Reshaping a nanobody against Thiofilum CheW

A tryptophan on a proline-rich loop marks this site on CheW, a chemotaxis protein from Thiofilum. Nearby, two helical stretches present tyrosines, leucines and an isoleucine.

The target sequence, which may be one domain of the protein, is: MSVETASANVVSSTTPLTQFYYQVGTHALLLEPDTLAEVLMQVSHSPLPFPPNWCKGLVAVRGDFYPLVDMHYILYGQTSTLQNPKLLWLKPAHSSAIVITCDSYPKALKFDNSPTPSTHDAPLPSWIHGVIHYNDKTLLLADHQTLIQRLMQATHL

The starting binder is a nanobody: QVQLVESGGGSVQAGGSLRLSCAASGKIFSDGAMGWFRQAPGKEREGVAALNLFGINTYYADSVKGRFTVSLDNAKNTVYLQMNSLKPEDTALYYCAASTSGGVDWFYRPTAPYWGQGTQVTVSA

A model of the two together, with the target as the first chain:
């Protein structure tokens, strides 16, 4: 019956007019304004023995190692088969960083008018606050701090 | 250490509706998967519906698409199966199942590490 539980206020009241999103398969994820993001251009990853299913290995960034998160596995429950995934280093304000896979380089999105709340035909995990529609795009409102916290809690490495 | 408690089964006439609930306890919730399987007499257990607790997709057997809906209440650690337009062939013992890691690939190979005791659904013509 009702889909108005998605809050337009999350985007319009606290979100800057320009935000960035990244693509994973058919879905776009909106980066929260206080998460730092950096495109990694020419990196390789090292395999881990017995990694969690979401983990494709470790990526070295400026002398530190970060887990490489398979975002297709996270969103769709199946390991990515991308031939040339893009790697994005993400650092939320109050958590450790990770590196994620995504389908294309992040893009800027300017909110010249208010986005409308939208729905997803499946339940949303706790790290996705809601869904919005803006122009011809459907965007998942991500909380990468919560995602990282859950990934680290689930792993007993 | 994961416990699954099912409820909501019963008897209904064809065309009716039932809602199954499965409450989960333990450490499975944050990165696991949950779903529903069923087993009719003389048949193998089959996946009915499932979702990934990290992700955004649901999965359904072809025979139930459009009639059954799986949903999640994160606050209660509970997965629901709304079954509408029930048919006599939906009669089965319905099991909640869960995995503490990974995606929903166990839905296609019914080998989940945790199972509920099952709840009977009977649909009369």
């Amino acid at each position: 019956m009702s889909v108005e539980t998605a809050s337009a206020n999350v985007v319009s009241s606290t979100t800057p007019l320009t935000q960035f999103y990244y693509q994973v398969g058919t879905h776009a994820l909106l980066l929260e304004p206080d998460t730092l993001a950096e495109v990694l251009m020419q990196v390789s990853h090292s395999p881990l023995p017995f990694p969690p299913n979401w983990c494709k290995g470790l990526v070295a960034v400026r002398g530190d190692f970060y887990p490489l998160v398979d975002m297709h596995y996270i969103l769709y429950g199946q390991t990515s088969t991308l031939q040339n995934p893009k790697l994005l280093w993400l650092k939320p304000a109050h958590s450790s960083a990770i590196v994620i896979t995504c389908d294309s380089y992040p893009k800027a999105l300017k909110f010249d008018n208010s986005p409308t709340p939208s729905t997803h035909d499946a339940p949303l995990p706790s790290w996705i606050h809601g869904v919005i529609h803006y122009n011809d795009k459907t965007l998942l409102l991500a909380d990468h701090q919560t995602l990282i916290q859950r990934l680290m809690q689930a792993t007993h490495l | 250490q994961v416990q699954l408690v099912e409820s909501g089964g019963g008897s209904v006439q064809a065309g009716g509706s039932l809602r199954l609930s499965c409450a989960a306890s333990g450490k499975i919730f944050s990165d696991g998967a949950m779903g529903w399987f069923r087993q009719a007499p003389g048949k193998e257990r089959e996946g009915v519906a499932a979702l990934n607790l990290f992700g955004i997709n649901t999965y359904y057997a072809d025979s139930v698409k459009g009639r059954f809906t799986v949903s999640l209440d994160n606050a209660k650690n509970t997965v629901y199966l709304q079954m509408n337009s029930l048919k006599p062939e939906d009669t089965a013992l319905y099991y909640c199942a869960a995995s503490t890691s990974g995606g929903v690939d166990w839905f296609y190979r019914p080998t989940a590490p945790y199972w509920g005791q099952g709840t009977q659904v009977t649909v009369s013509a």

All structures and binding effects here are computed rather than measured. Numbering is sequential along each chain, with no antibody scheme applied.

Of the nanobody's three binding loops, CDR2 makes most of the initial contacts, while CDR1 touches target Ala154 and CDR3 reaches target Tyr73. Each variant is made from the current lead, the best design so far.

For D31T, in CDR1, the model predicts improved binding. Both the old aspartate and the new threonine rest against target Ala154, and binder Gly103 loses its backbone hydrogen bond to target Tyr73. These contacts do not explain the gain, though removing a charge beside a nonpolar surface may help. The variant becomes the current lead.

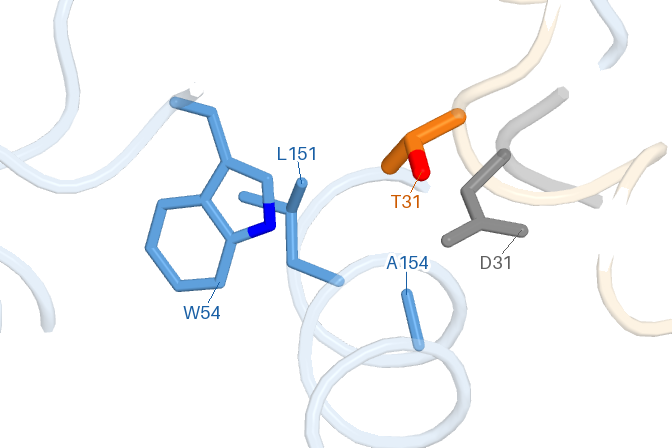
D31T beside target Trp54, Leu151 and Ala154, with the old side chain gray, the new one orange and target residues blue. Here and below, any dashes link polar atoms that lie close in one sampled model; the text follows the consensus of the predictions, so the two can differ.

The T31W/G55L variant's predicted grip is far looser than the current lead's. Binder Thr31 had lain against target Ala154, and Gly55, in CDR2, had grazed target Ile74, Leu75, Pro123 and Pro125. Now the nanobody cannot be placed reliably. Either larger side chain could crowd the interface, and neither is kept.

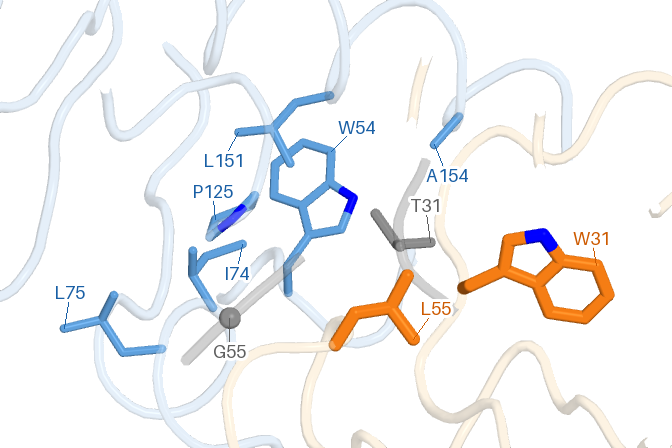
T31W/G55L laid onto the earlier pose, near target Trp54, Ile74, Leu75 and Ala154.

The F54I/T58V variant probably binds better, according to the model. In CDR2, Ile54 retains the phenylalanine's contacts with target Ile74 and Leu147 and its backbone hydrogen bond to Trp127, the loop tryptophan, but gives up Arg150 and Leu151. Binder Val58 keeps target Ala122 and loses Pro123. Elsewhere, framework Asn74 gains a hydrogen bond to the backbone of target Leu124, and binder Gly103 regains its bond to target Tyr73. A more compact side chain at 54 may let the loop settle, although either substitution could be responsible. Both are carried forward.

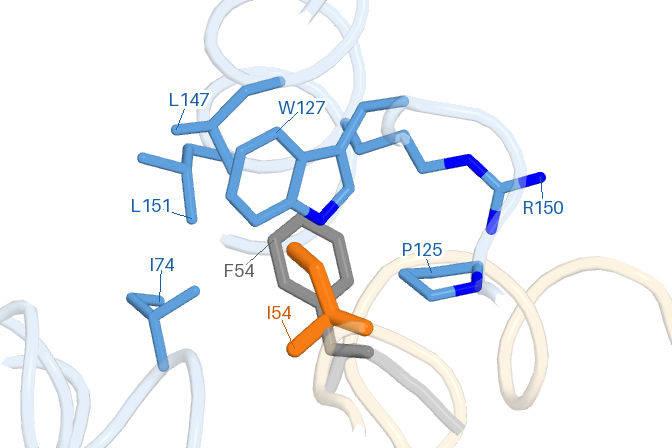
F54I among target Ile74, Trp127, Leu147, Arg150 and Leu151.

For G32F/G102A, the model reports improved binding. In CDR1, Gly32 had no stable contact, whereas Phe32 lies against target Trp54, Leu151 and Ala154. In CDR3, Ala102 preserves the backbone hydrogen bond to target Tyr73 and adds packing against it. The neighbors adjust too: binder Ser30 and Thr31 lose their packing around target Ala154, while binder Phe29 meets target Gln153. New hydrogen bonds join the backbone of binder Thr31 to target Arg150, and binder Asn52 to the backbone of target Ile74. Covering a nonpolar patch with a ring is a plausible benefit, but its share cannot be separated from the alanine's. Both join the current lead.

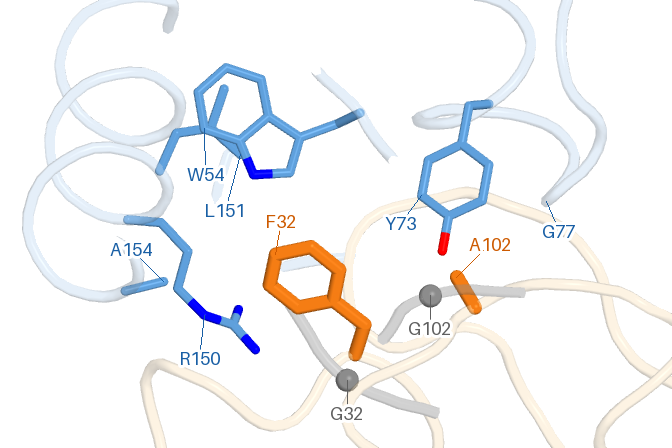
G32F/G102A with target Trp54, Tyr73, Leu151 and Ala154.

The N52V/I54M variant's modelled grip is much looser than before. The nanobody adopts a different pose, in which neither CDR2 position holds a steady contact. Valine cannot supply the asparagine's side-chain hydrogen bond to target Ile74, and flexible methionine may fit the hydrophobic patch less well than isoleucine. The current lead stays.

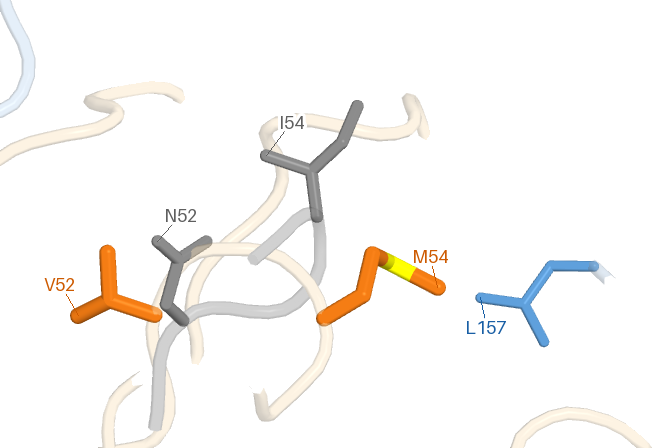
N52V/I54M with the old binder laid onto the new pose, showing target Leu157.

The N52L/I56P variant is expected to bind far worse. Binder Leu52 trades the hydrogen bond to target Ile74 for contact with Tyr76. Binder Ile56 had nestled among target His27, Leu75, Tyr76, His120 and Leu140. Proline picks up target Ile128 but loses Tyr76, Leu140 and the backbone-to-backbone bond with Leu75, plausibly because it has no amide hydrogen to donate. Binder Asn57 shifts its hydrogen bonding from target Tyr76 to His27 and Leu75, apparently without making up the loss. The variant is dropped.

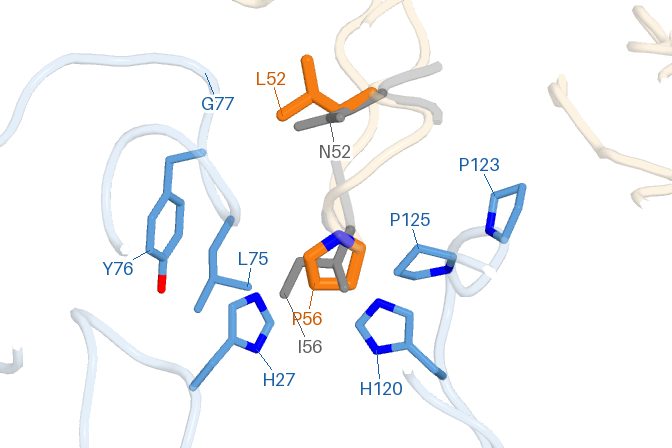
N52L/I56P near target His27, Leu75, Tyr76 and His120.

The model's output for L53V/N57I is improved binding. In CDR2, residue 53 only brushes target Pro125 and Arg150, before and after. Binder Ile57 gives up a hydrogen bond to the backbone of target Tyr76 but still leans on that residue, whose ring may suit a nonpolar neighbor. Meanwhile, binder Asn52 gains a bond to the backbone of target Leu75, and binder Gly55 loses its backbone bond with target Ile74. The pair enters the current lead, with the credit unresolved.

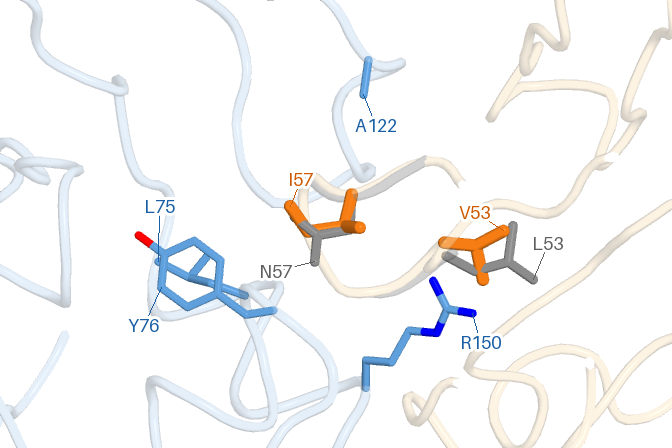
L53V/N57I with target Leu75, Tyr76, Ala122 and Arg150.

The I56Y/A102L variant's computed grip is far looser, and no dependable pose emerges. Tyrosine may be too large for the pocket that binder Ile56 fills between target Leu75 and His120, or leucine may crowd target Tyr73 where alanine fitted. Neither is retained.

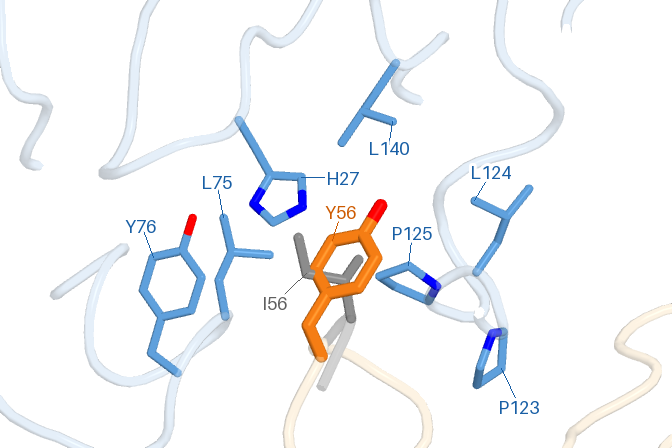
I56Y among target His27, Leu75, Tyr76 and Leu140.

The F32V/S101V variant probably binds worse, by the model's estimate. Binder Val32 no longer reaches target Trp54, Leu151 or Ala154. In CDR3, Val101 lacks the hydroxyl with which serine bonded to target Tyr73, and both valines merely skim the target. CDR2 also loses a hydrogen bond to target Leu75 and packing against Leu147 and Leu140, suggesting that the loops support one another. The current lead is unchanged.

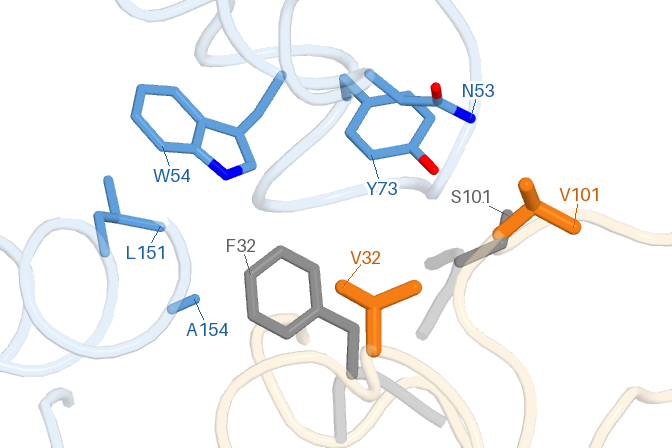
F32V/S101V beside target Asn53, Trp54, Tyr73, Leu151 and Ala154.

For F29Q/I54E, the model predicts severely impaired binding and offers no trustworthy complex. Binder Phe29 had covered target Arg150 and Gln153, and binder Ile54 had sat against target Ile74, Leu147 and Arg150. Burying glutamate on that largely nonpolar patch is likely costly even with an arginine nearby, and losing the CDR1 ring may add to the cost. Both are discarded.

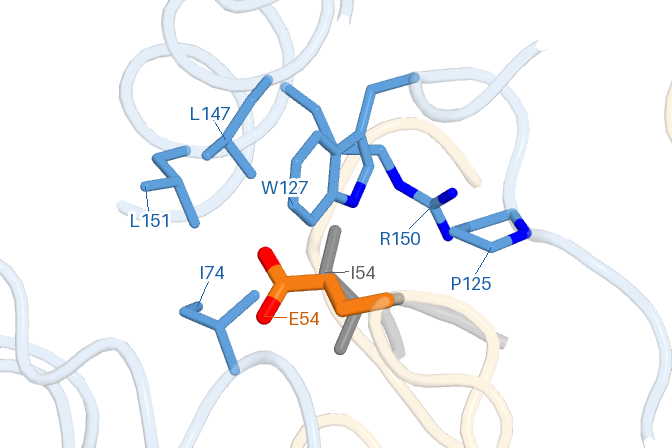
I54E laid onto the earlier pose, among target Ile74, Trp127, Leu147 and Arg150.

The F29W/G55L variant's expected grip is much looser, with no reliable placement, so it is set aside. Tryptophan may not fit where binder Phe29 meets target Arg150 and Gln153. However, G55L has now fared badly with two different partners, which points toward a lack of room at binder Gly55.

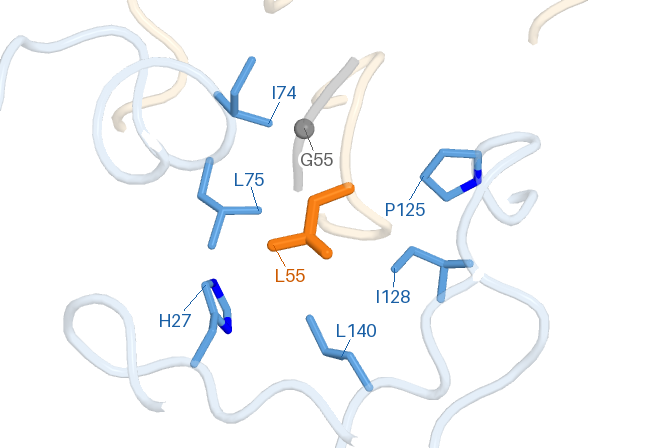
G55L near target Ile74, Leu75, Pro125 and Ile128.

The L51S variant is predicted to bind far worse and is not kept. Binder Leu51, in CDR2, had rested on target Pro123, and with serine there is no convincing pose. This time the effect belongs to one substitution. A small polar side chain presumably gives up the contact with the proline ring, and may also support CDR2's shape less well.

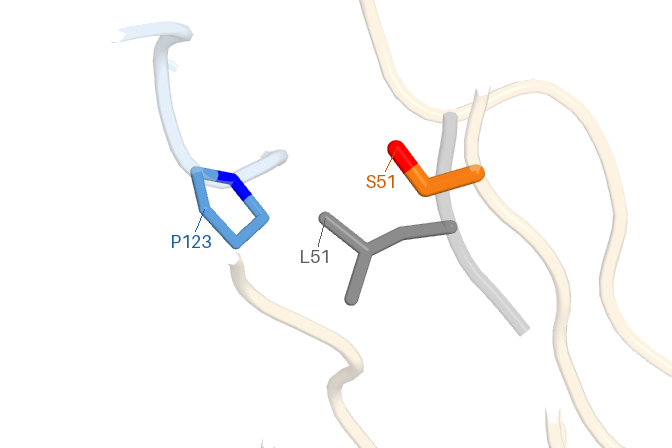
L51S beside target Pro123.

For T31E/G55M, the computed result is greatly impaired binding, and the nanobody's position is uncertain. Binder Thr31 had bonded to target Arg150 through its backbone, which glutamate could in principle also do, but the substitution restores a negative charge. Methionine again puts bulk where binder Gly55 lies close to target Ile74 and Pro125. Either may hurt, and the current lead stands.

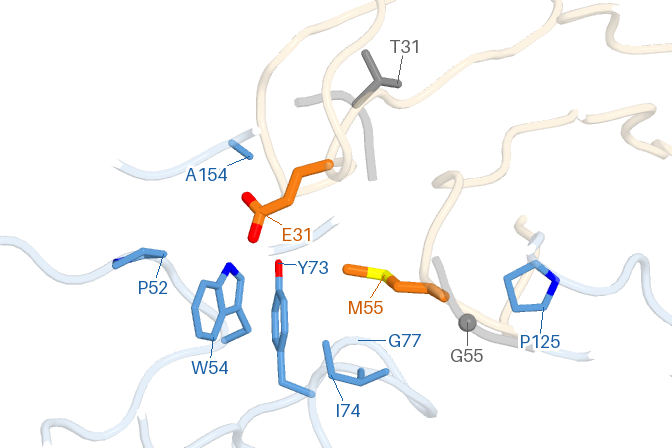
T31E/G55M with target Trp54, Ile74, Pro125 and Ala154.

The I56P/G103P variant's predicted grip is far looser, with no well-defined pose. Proline at 56 probably disrupts the backbone bond with target Leu75, as it did earlier. Binder Gly103 had only light contact with target Tyr73 and Gly77, but proline there could distort CDR3. Neither goes forward.

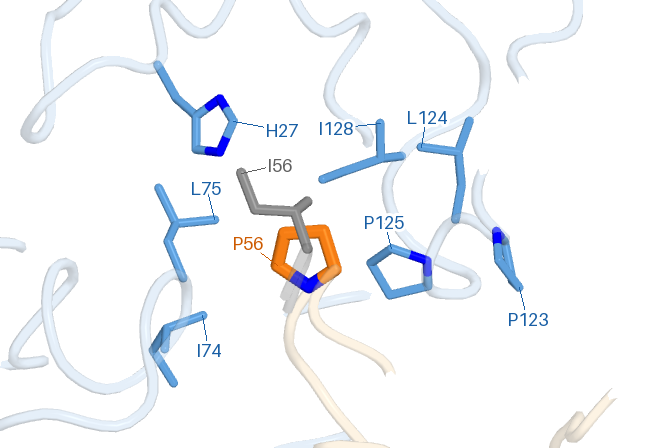
I56P among target His27, Ile74, Leu75 and Ile128.

The I28K/Y59F variant probably binds worse, the model suggests. In CDR1, residue 28 hardly reaches target Arg150 in either form, though lysine brings a like charge near it. In CDR2, removing the hydroxyl of Tyr59 ends a faint contact with target Tyr76, while framework Asn74 gains contact with target Pro125. These small shifts do not clearly explain the decline, and the variant is dropped.

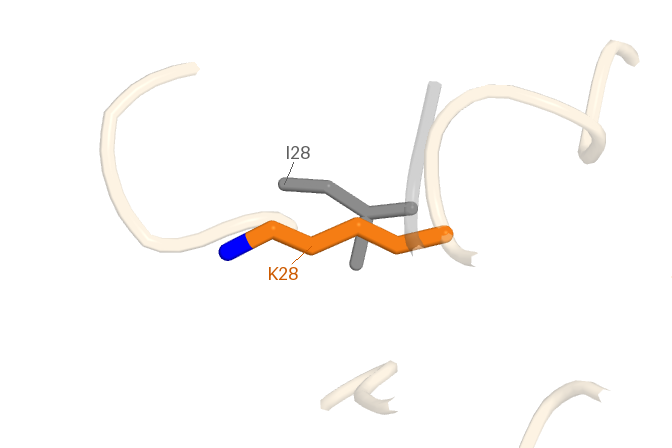
Close-up of the binder's I28K substitution.

The best design overall carries D31T/G32F/L53V/F54I/N57I/T58V/G102A. It is predicted to bind far better than the starting nanobody, with a confidently modelled interface.

Its sequence is: QVQLVESGGGSVQAGGSLRLSCAASGKIFSTFAMGWFRQAPGKEREGVAALNVIGIIVYYADSVKGRFTVSLDNAKNTVYLQMNSLKPEDTALYYCAASTSAGVDWFYRPTAPYWGQGTQVTVSA

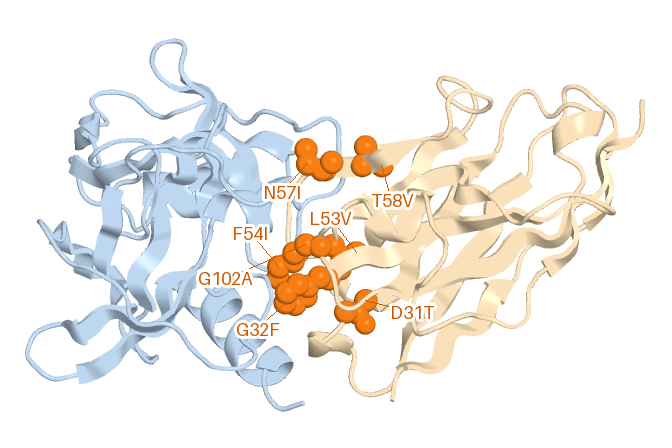
The whole final complex, with the target pale blue, the binder pale orange and side chains that differ from the start as orange spheres.

Against this target, the predictions favor a largely hydrophobic CDR2 held by hydrogen bonds involving the backbone. Binder Ile54 covers target Ile74 and Leu147 and bonds to Trp127, while binder Ile56 fills the pocket around target Leu75 and His120. Binder Leu51, Ile57 and Val58 supply aliphatic contacts to target Pro123, Tyr76 and Ala122, respectively, and binder Asn52 and Asn74 offer polar side chains to the target's backbone. In CDR1, the favored combination is neutral threonine at 31 with phenylalanines at 29 and 32. In CDR3, it is small Ser101 and Ala102 against target Tyr73.

The predictions argue most directly against serine at binder position 51. On the weaker evidence of paired substitutions, they also favor keeping Gly55 and avoiding a negative charge or methionine at 54, proline or tyrosine at 56, valine at 32, and nonpolar replacements for the hydrogen-bonding side chains at 52 and 101.